# Varying a minibinder against an ArsR/SmtB family transcription factor

The target is a metalloregulator ArsR/SmtB family transcription factor from Actinomycetes.

Target sequence: MHILARLREGPCAVGDLAEAVGMEASACSHQLRLLRNLGLVTGERHGRSIVYALYDNHVAELLDQALFHVEHLRMGIRDSAAAPAAVAAD

Starting binder sequence: SLQAHKRFMKRYALGKLKNLIRYLEKQIAEGSDDKATFELAKSIAMMLGALVYVFGPESEKPAVARLIRKIANAKSFKELLKYAKEIVAVAD

Co-folded model of the target and the binder:
């Protein structure tokens, strides 16, 4: 999840991304391969480097919503709290 | 419209969840036992489940929320696959 959060801030080469998230380069590359297979990130070659970014604006929206809601759903927080009143208005 | 956007985003999240299901099937078929891969796949399943919850209708939310909690407690690729498929069955 840290990789997706960093890419939300903008595109990033794999080496800089590994450093930013405090991960070994091979482990970071492994996670990027999975995320690419799932259509959550894309890689673009810039010279000898691959620059990764979120797949598109829809993934960015998914990530914004996920960061807010996942912790609440894990803890079983009901949607009747003050903030969930706006969510329930859908 | 807002409702059309929610339906689109729900379908988009379900599409990514289906990609994860195919990935999990591959891990199980290959006999994968990699803990780092499992934990990442679990985190992604949690995220995509939450998005199906958020963009889905109120009628689906109790079932999807239960499945998200089951994913949170999953201990194997087989459990992740089971609960991810159940989310798709409820929401798709």
């Amino acid at each position: 999840m840290h990789i997706l959060a960093r890419l939300r801030e903008g595109p990033c080469a794999v080496g800089d991304l590994a450093e930013a998230v405090g991960m070994e380069a091979s482990a970071c590359s492994h996670q990027l391969r999975l995320l690419r297979n799932l259509g959550l990130v894309t890689g673009e070659r810039h010279g000898r480097s691959i620059v990764y970014a979120l797949y598109d604006n829809h993934v960015a929206e998914l990530l914004d919503q996920a960061l807010f809601h996942v912790e609440h759903l894990r803890m079983g927080i009901r949607d009747s709290a003050a903030a969930p009143a706006a969510v329930a208005a859908d | 419209s807002l409702q059309a956007h929610k339906r689109f985003m729900k379908r988009y999240a379900l599409g990514k969840l289906k990609n994860l299901i195919r990935y999990l099937e591959k891990q199980i078929a290959e006999g994968s036992d990699d803990k780092a891969t499992f934990e990442l796949a679990k985190s992604i399943a949690m995220m995509l489940g939450a998005l199906v919850y958020v963009f889905g209708p109120e009628s689906e939310k109790p079932a999807v929320a239960r499945l998200i909690r089951k994913i949170a407690n999953a201990k194997s690729f087989k459990e992740l696959l089971k609960y991810a498929k159940e989310i798709v069955a409820v929401a798709d």

All structures and outcomes described here come from computational predictions of the binding interface, not from measurements.

## 1. p.Gln3Glu

Gln3, near the beginning of the binder's first helix, has no lasting contact with the target. Changing it to glutamate leaves predicted affinity about the same.

Glu3 finds no partner either, so the added negative charge probably lies too far from the target to matter. The starting design remains the parent sequence, the best so far and the basis for the next variant.

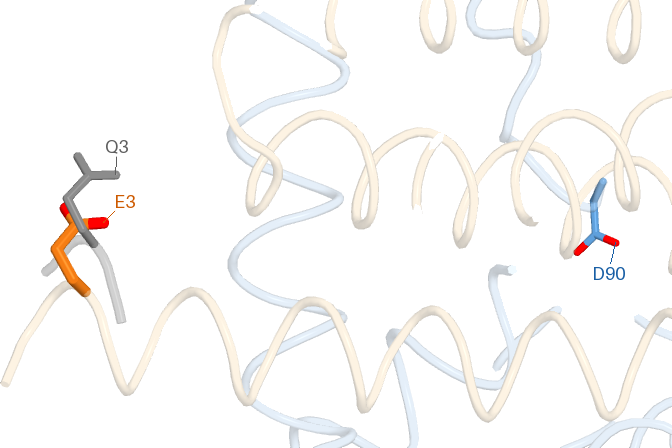
The binder's p.Gln3Glu mutation is shown with target Asp90, with the old side chain in gray, the new one in orange and the target in blue. Only one of the repeated predictions is pictured each time, with dashes for its possible hydrogen bonds; the description keeps to bonds found in a majority of the models.

## 2. p.His5Met, p.Thr37His and p.Val54Thr

In the parent sequence, His5 in helix 1 hydrogen-bonds to target Glu61. In helix 2, Thr37 hydrogen-bonds to target His30, and Val54 rests against target His69. With all three mutated, the modelled interface deteriorates, and the variant is dropped.

The binder shifts on the target. Met5 loses the link to Glu61, His37 bonds to the backbone of His30, and Thr54 still meets His69. The lost hydrogen bond, the extra bulk at 37 or the added polarity at 54 could each be responsible, but this variant cannot separate them.

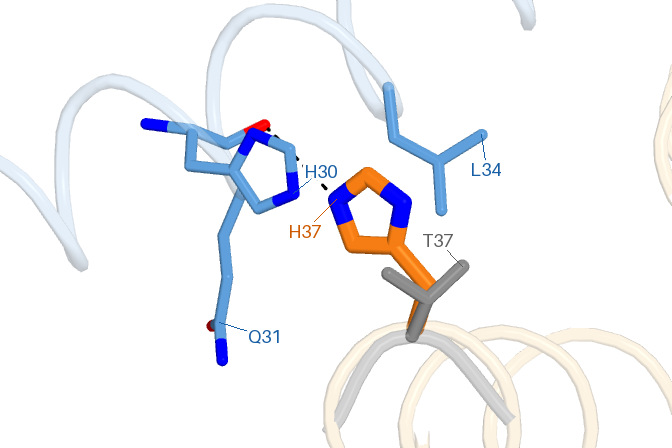
The p.Thr37His mutation is shown with target His30, Gln31 and Leu34, with the old binder superimposed on the new pose.

## 3. p.Lys16Arg

Lys16, in binder helix 1, hydrogen-bonds to the backbone of target Gly39 and lies against both that residue and target Leu40. With arginine here, predicted affinity is essentially unchanged.

Arg16 reproduces the lysine's contacts. Both side chains carry a positive, hydrogen-bond-donating tip on a long stem, which likely makes them interchangeable at this site. The mutation is not kept.

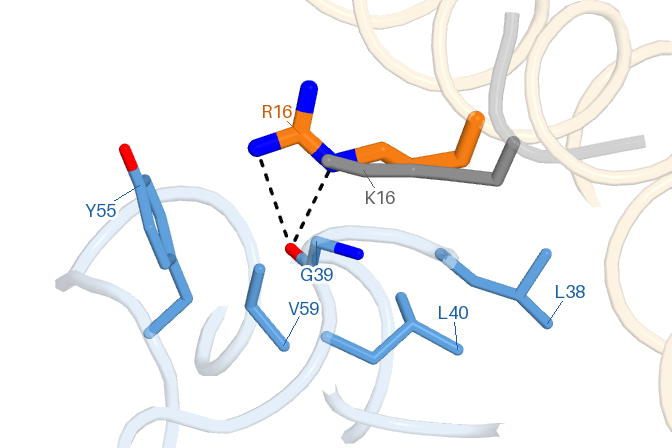
The p.Lys16Arg mutation appears with target Leu38, Gly39, Leu40, Tyr55 and Val59.

## 4. p.Lys16Glu

This variant reverses the charge of the same binder lysine, which contacts the target loop at Gly39 and Leu40. Predicted affinity is much lower, and the parent sequence stands.

The binder can no longer be placed reliably on the target, so there are no new contacts to interpret. One plausible reason is that glutamate brings a negative charge, on a shorter stem, close to a nonpolar surface. It also cannot donate the hydrogen bond that lysine and arginine offer to the backbone.

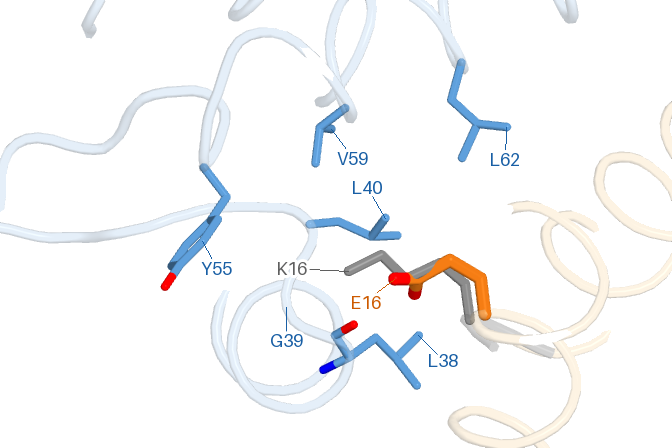
The p.Lys16Glu mutation appears with target Leu38, Gly39, Leu40, Tyr55, Val59 and Leu62.

## 5. p.Lys16Ile

Here binder Lys16, with its bond to target Gly39 and its contact with target Leu40, gives way to a branched, nonpolar isoleucine. Predicted affinity is much higher, and this variant becomes the parent sequence.

Ile16 gives up Gly39 and sits against target Leu40. Taken together, the substitutions suggest that this site values hydrophobic contact above the hydrogen bond. Lysine and arginine can offer their hydrocarbon stems, and glutamate has less stem to offer. Isoleucine covers the leucine without the cost of pulling a charged group away from water.

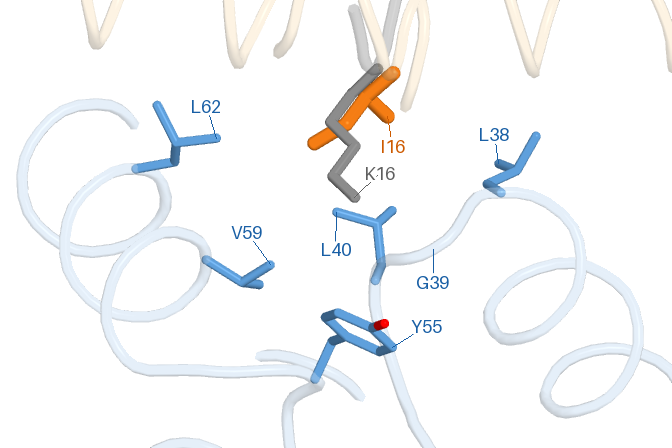
The p.Lys16Ile mutation appears with target Leu38, Gly39, Leu40, Tyr55, Val59 and Leu62.

## 6. p.Ala50Ile

Ala50, in binder helix 2, makes no consistent contact with the target. When it becomes isoleucine, the modelled interface improves, and the mutation joins Ile16 in the parent sequence.

Ile50 just reaches target His69 and Val70. The larger side chain may fill space beside this target helix that alanine's methyl group leaves open, although such light contacts are only a partial explanation.

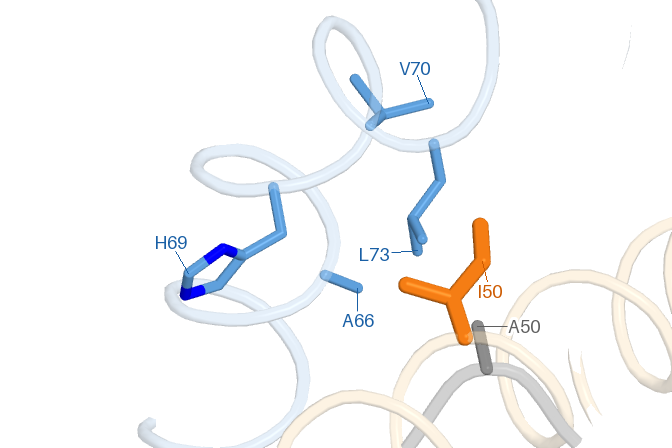
The p.Ala50Ile mutation is drawn with target Ala66, His69, Val70 and Leu73.

## 7. p.Tyr23Glu, p.Met46Leu and p.Leu51Asn

In the current parent, Tyr23 in helix 1 leans on target Leu34. In helix 2, Met46 has no regular target partner, while Leu51 lies against target Leu62, Gln65 and Ala66. The combined mutations give higher predicted affinity, and all three are carried forward.

The binder settles into a shifted position. Glu23 touches target Leu34 and Leu38, and Leu46 stays out of contact. Asn51 hydrogen-bonds to the backbone of target Leu62 while remaining against that residue and Gln65.

Unchanged residues also find new partners. Binder Leu40 gains target Leu35, binder Ile44 gains target Leu40, and binder Met47 trades target Leu4 for Leu62. The benefit may come from the new hydrogen bond, the rearranged hydrophobic packing or both, and no single mutation can take the credit.

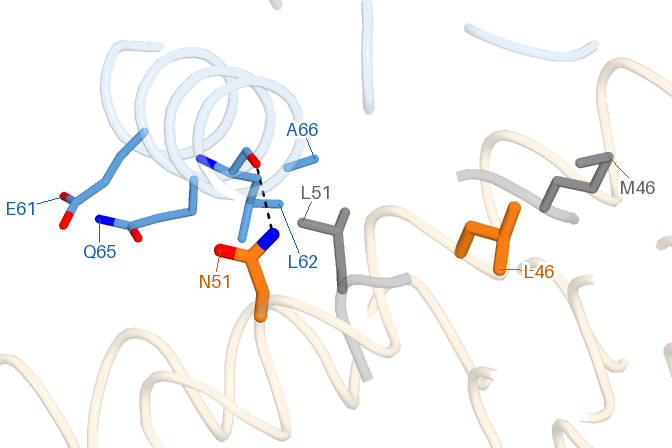
The p.Leu51Asn and p.Met46Leu mutations are drawn with target Glu61, Leu62, Gln65 and Ala66.

## 8. p.Lys70Ile

Lys70 belongs to binder helix 3 and does not engage the target. Swapping it for isoleucine makes no appreciable difference to predicted affinity, so the lysine stays.

Ile70 is just as uninvolved. The same substitution has a large effect at position 16, which suggests that an added hydrophobic side chain helps only where it has a suitable surface to cover.

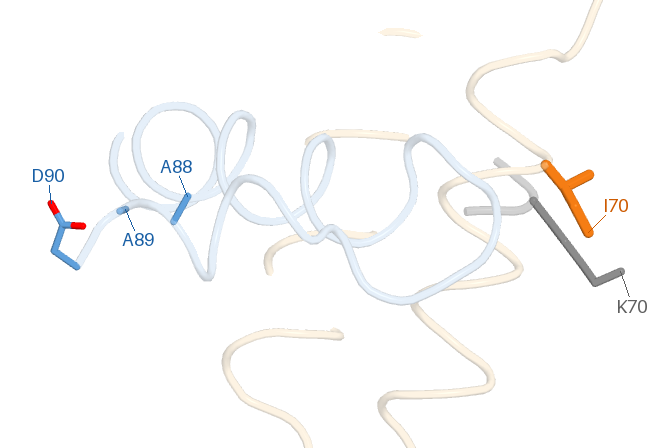
A close-up shows p.Lys70Ile with target Ala88, Ala89 and Asp90.

## 9. p.Tyr12Phe, p.Arg66Met and p.Ile68Tyr

Tyr12, in binder helix 1, hydrogen-bonds to target Asp56 and nestles against target His58, Val59 and Leu62. In helix 3, Arg66 grazes target Asp90, and Ile68 has no stable contact. The modelled interface holds level after the three mutations, and none is kept.

Phe12 preserves the ring contacts but lacks the hydroxyl needed to bond to Asp56. Met66 loses touch with the target, while Tyr68 reaches target Met75. The ring may be what matters most at position 12, though a gain at 68 could also be masking a loss there.

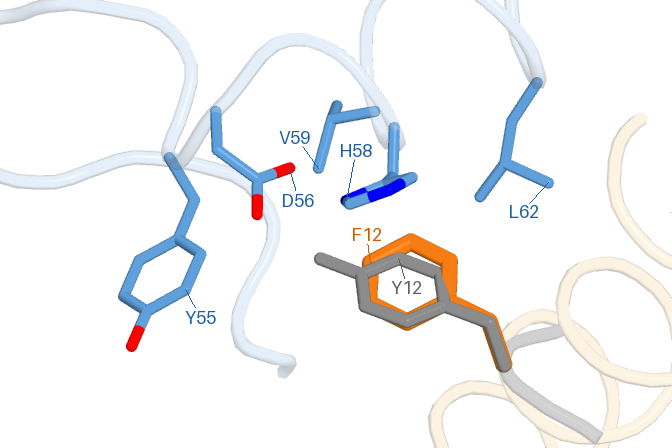
A close-up shows p.Tyr12Phe with target Tyr55, Asp56, His58, Val59 and Leu62.

## 10. p.Phe8Ser

The ring of Phe8, in binder helix 1, lies against target His58. With a small, polar serine in its place, predicted affinity stays about where it was, and the parent is retained.

Ser8 only brushes His58, so the ring's contact appears to contribute little. Binder Met9 and Tyr12 also meet this histidine and may cover it well enough.

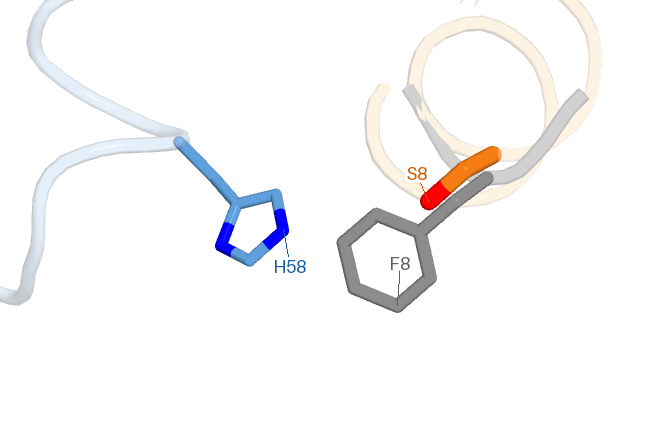
The p.Phe8Ser mutation is shown with target His58.

## 11. p.Glu23Asn

Binder Glu23 lies across Leu34 and Leu38 on a target helix. A shorter, uncharged asparagine leaves the modelled interface no better or worse, and Glu23 remains.

Asn23 touches Leu34 but not Leu38. Elsewhere, binder Met47 regains target Leu4, and binder Ile68 meets target Met75. These changes may offset one another, and the negative charge at position 23 seems dispensable.

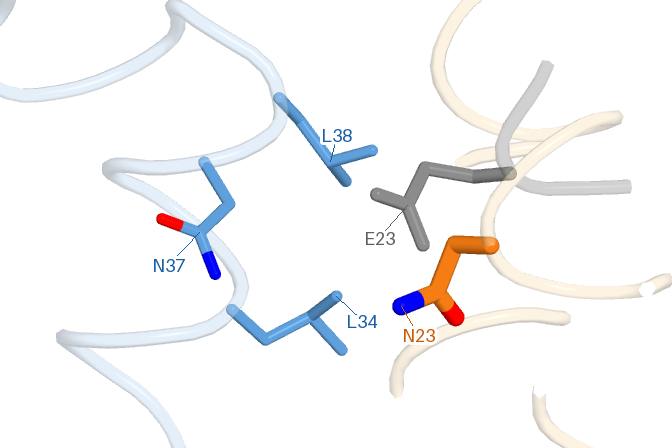
The p.Glu23Asn mutation is shown with target Leu34, Asn37 and Leu38.

## 12. p.Ser43Glu

Ser43, in binder helix 2, sits against target Met1. The glutamate variant has much the same predicted affinity as the parent and is set aside.

Glu43 keeps the contact and adds a hydrogen bond to the Met1 backbone. Chain ends are often mobile and exposed, so this bond may do little more than replace one made with water.

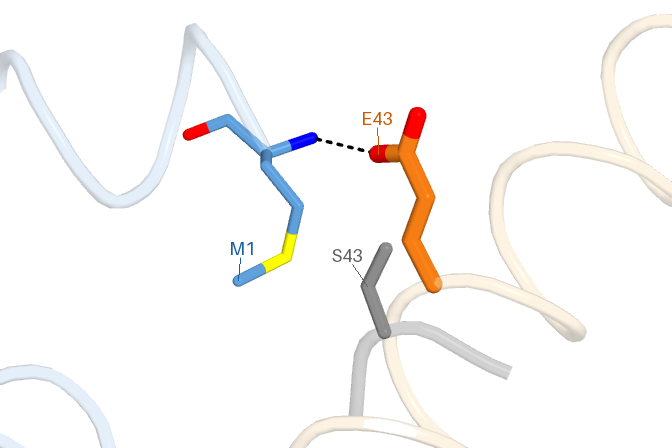
The p.Ser43Glu mutation is drawn with target Met1.

## 13. p.Ala72Trp

Ala72, in binder helix 3, has no persistent contact with the target. Predicted affinity hardly moves when it becomes tryptophan, so the parent keeps alanine.

Trp72 does reach target Leu73, and the contacts do not explain why this brings no benefit. Perhaps too much of the large ring remains exposed to water.

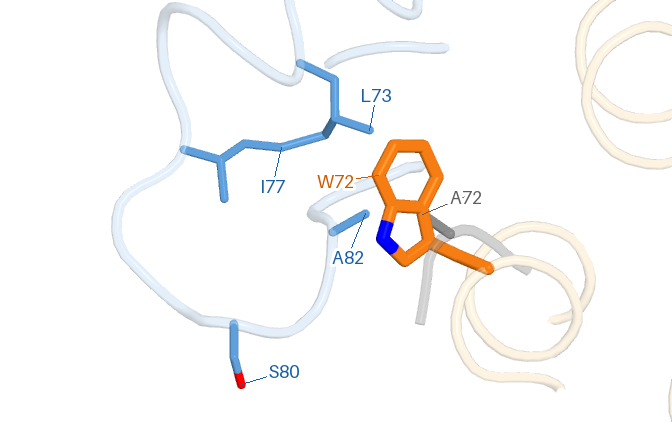
The p.Ala72Trp mutation is drawn with target Leu73, Ile77, Ser80 and Ala82.

## 14. p.Glu23Leu

This variant puts leucine in place of binder Glu23, which contacts target Leu34 and Leu38. The modelled interface is about as good as before, and the parent sequence is unchanged.

Leu23 touches the same leucines. A nonpolar side chain might seem the natural match for them, yet glutamate, asparagine and leucine all fare alike. Position 23 may lie at the rim of the interface, where partial exposure accommodates several chemistries.

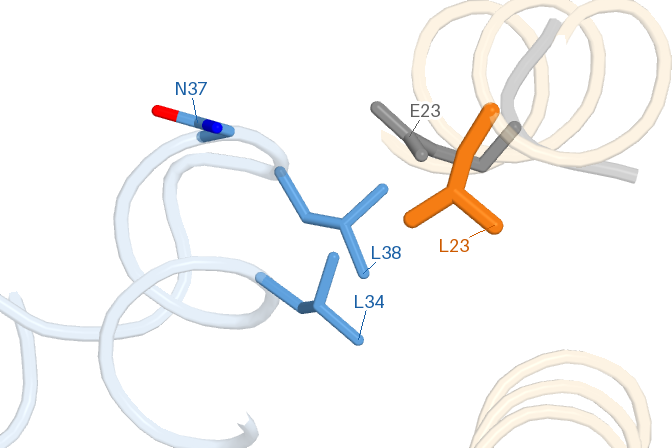
A close-up shows p.Glu23Leu with target Leu34, Asn37 and Leu38.

## 15. p.Thr37Val

Binder Thr37 hydrogen-bonds to target His30 in the starting design, but in the current parent it only skims target His30 and Leu34. Valine gives comparable predicted affinity and is not adopted.

Val37 makes the same faint contacts. It has nearly the shape of threonine, with a methyl replacing the hydroxyl, so that hydroxyl probably adds little in this pose.

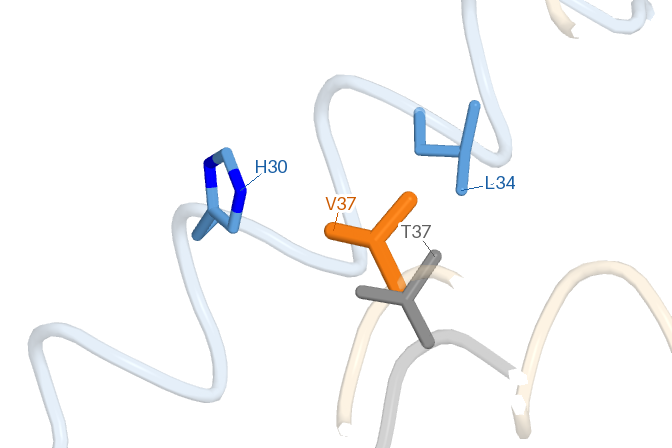
A close-up shows p.Thr37Val with target His30 and Leu34.

## 16. p.Arg69Thr

Arg69, in binder helix 3, has no settled partner on the target. Replacing it with threonine has no clear effect on predicted affinity, and the arginine stays.

Thr69 makes glancing contact with target Ala82, apparently too little to count. Like the other helix 3 mutations, this one suggests that the helix plays a minor part at the interface.

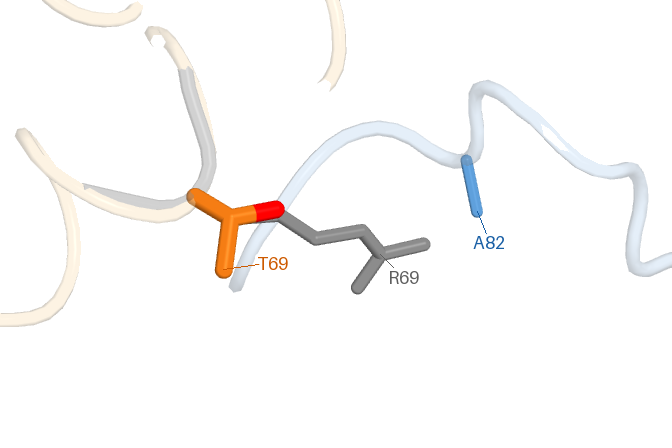
The p.Arg69Thr mutation is shown with target Ala82, with the old binder superimposed on the new pose.

## 17. p.Phe55Asn

Phe55, in binder helix 2, rests against target Glu61 and Gln65. With asparagine there, the modelled interface neither improves nor deteriorates appreciably, and the parent is retained.

Asn55 has no lasting target contact, while binder His5 gains a packing contact with target Glu61. That may compensate for the missing ring, or the ring may gain little from its polar neighbours in the first place.

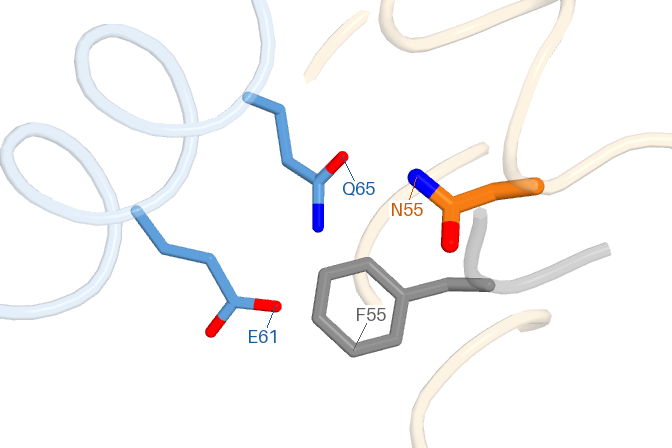
The p.Phe55Asn mutation is shown with target Glu61 and Gln65.

## The resulting design

The best design overall is variant 7, whose predicted affinity is much higher than that of the starting binder. It carries p.Lys16Ile, p.Tyr23Glu, p.Met46Leu, p.Ala50Ile and p.Leu51Asn.

Final binder sequence: SLQAHKRFMKRYALGILKNLIRELEKQIAEGSDDKATFELAKSIALMLGINVYVFGPESEKPAVARLIRKIANAKSFKELLKYAKEIVAVAD

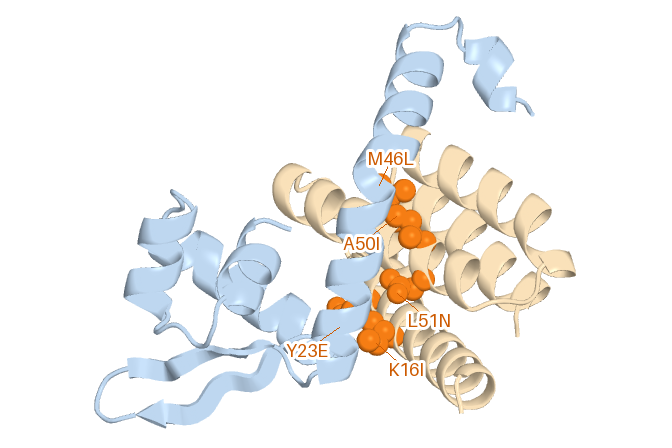
The whole final complex is shown with the target in pale blue, the binder in pale orange and the side chains that differ from the start as orange spheres.

## What this target wants from a binder

The predictions favor a largely hydrophobic face on binder helices 1 and 2, laid across two stretches of the target. Binder Ile16, Leu20, Leu40 and Ile44 cover the first, made up of target Leu34, Leu35, Leu38 and Leu40. Binder Met9, Tyr12, Ile50, Asn51 and Val54 line the second, the target helix from His58 to His69. Binder Met47 bridges the two. Hydrogen bonds link binder His5 to target Glu61, binder Tyr12 to target Asp56, and binder Asn19 and Asn51 to the backbones of target Leu38 and Leu62, respectively. Many of these roles rest on the modelled structure alone.

The clearest preference is at binder position 16, where nonpolar isoleucine is favored over lysine or arginine, and glutamate is the residue to avoid. At position 50, isoleucine is favored over alanine and lies against target Ala66 and His69 in the final model. Glu23, Leu46 and Asn51 are favored as a set, although position 23 accepts asparagine or leucine about equally well. The combination of Met5, His37 and Thr54 is disfavored.

The predictions tolerate small polar replacements for binder Phe8 or Phe55, each tried alone, and give no reward for an extra hydrogen bond at position 43 or added contacts from helix 3. They favor a good chemical match to the target's leucine-rich patch and a closer fit along the neighbouring helix.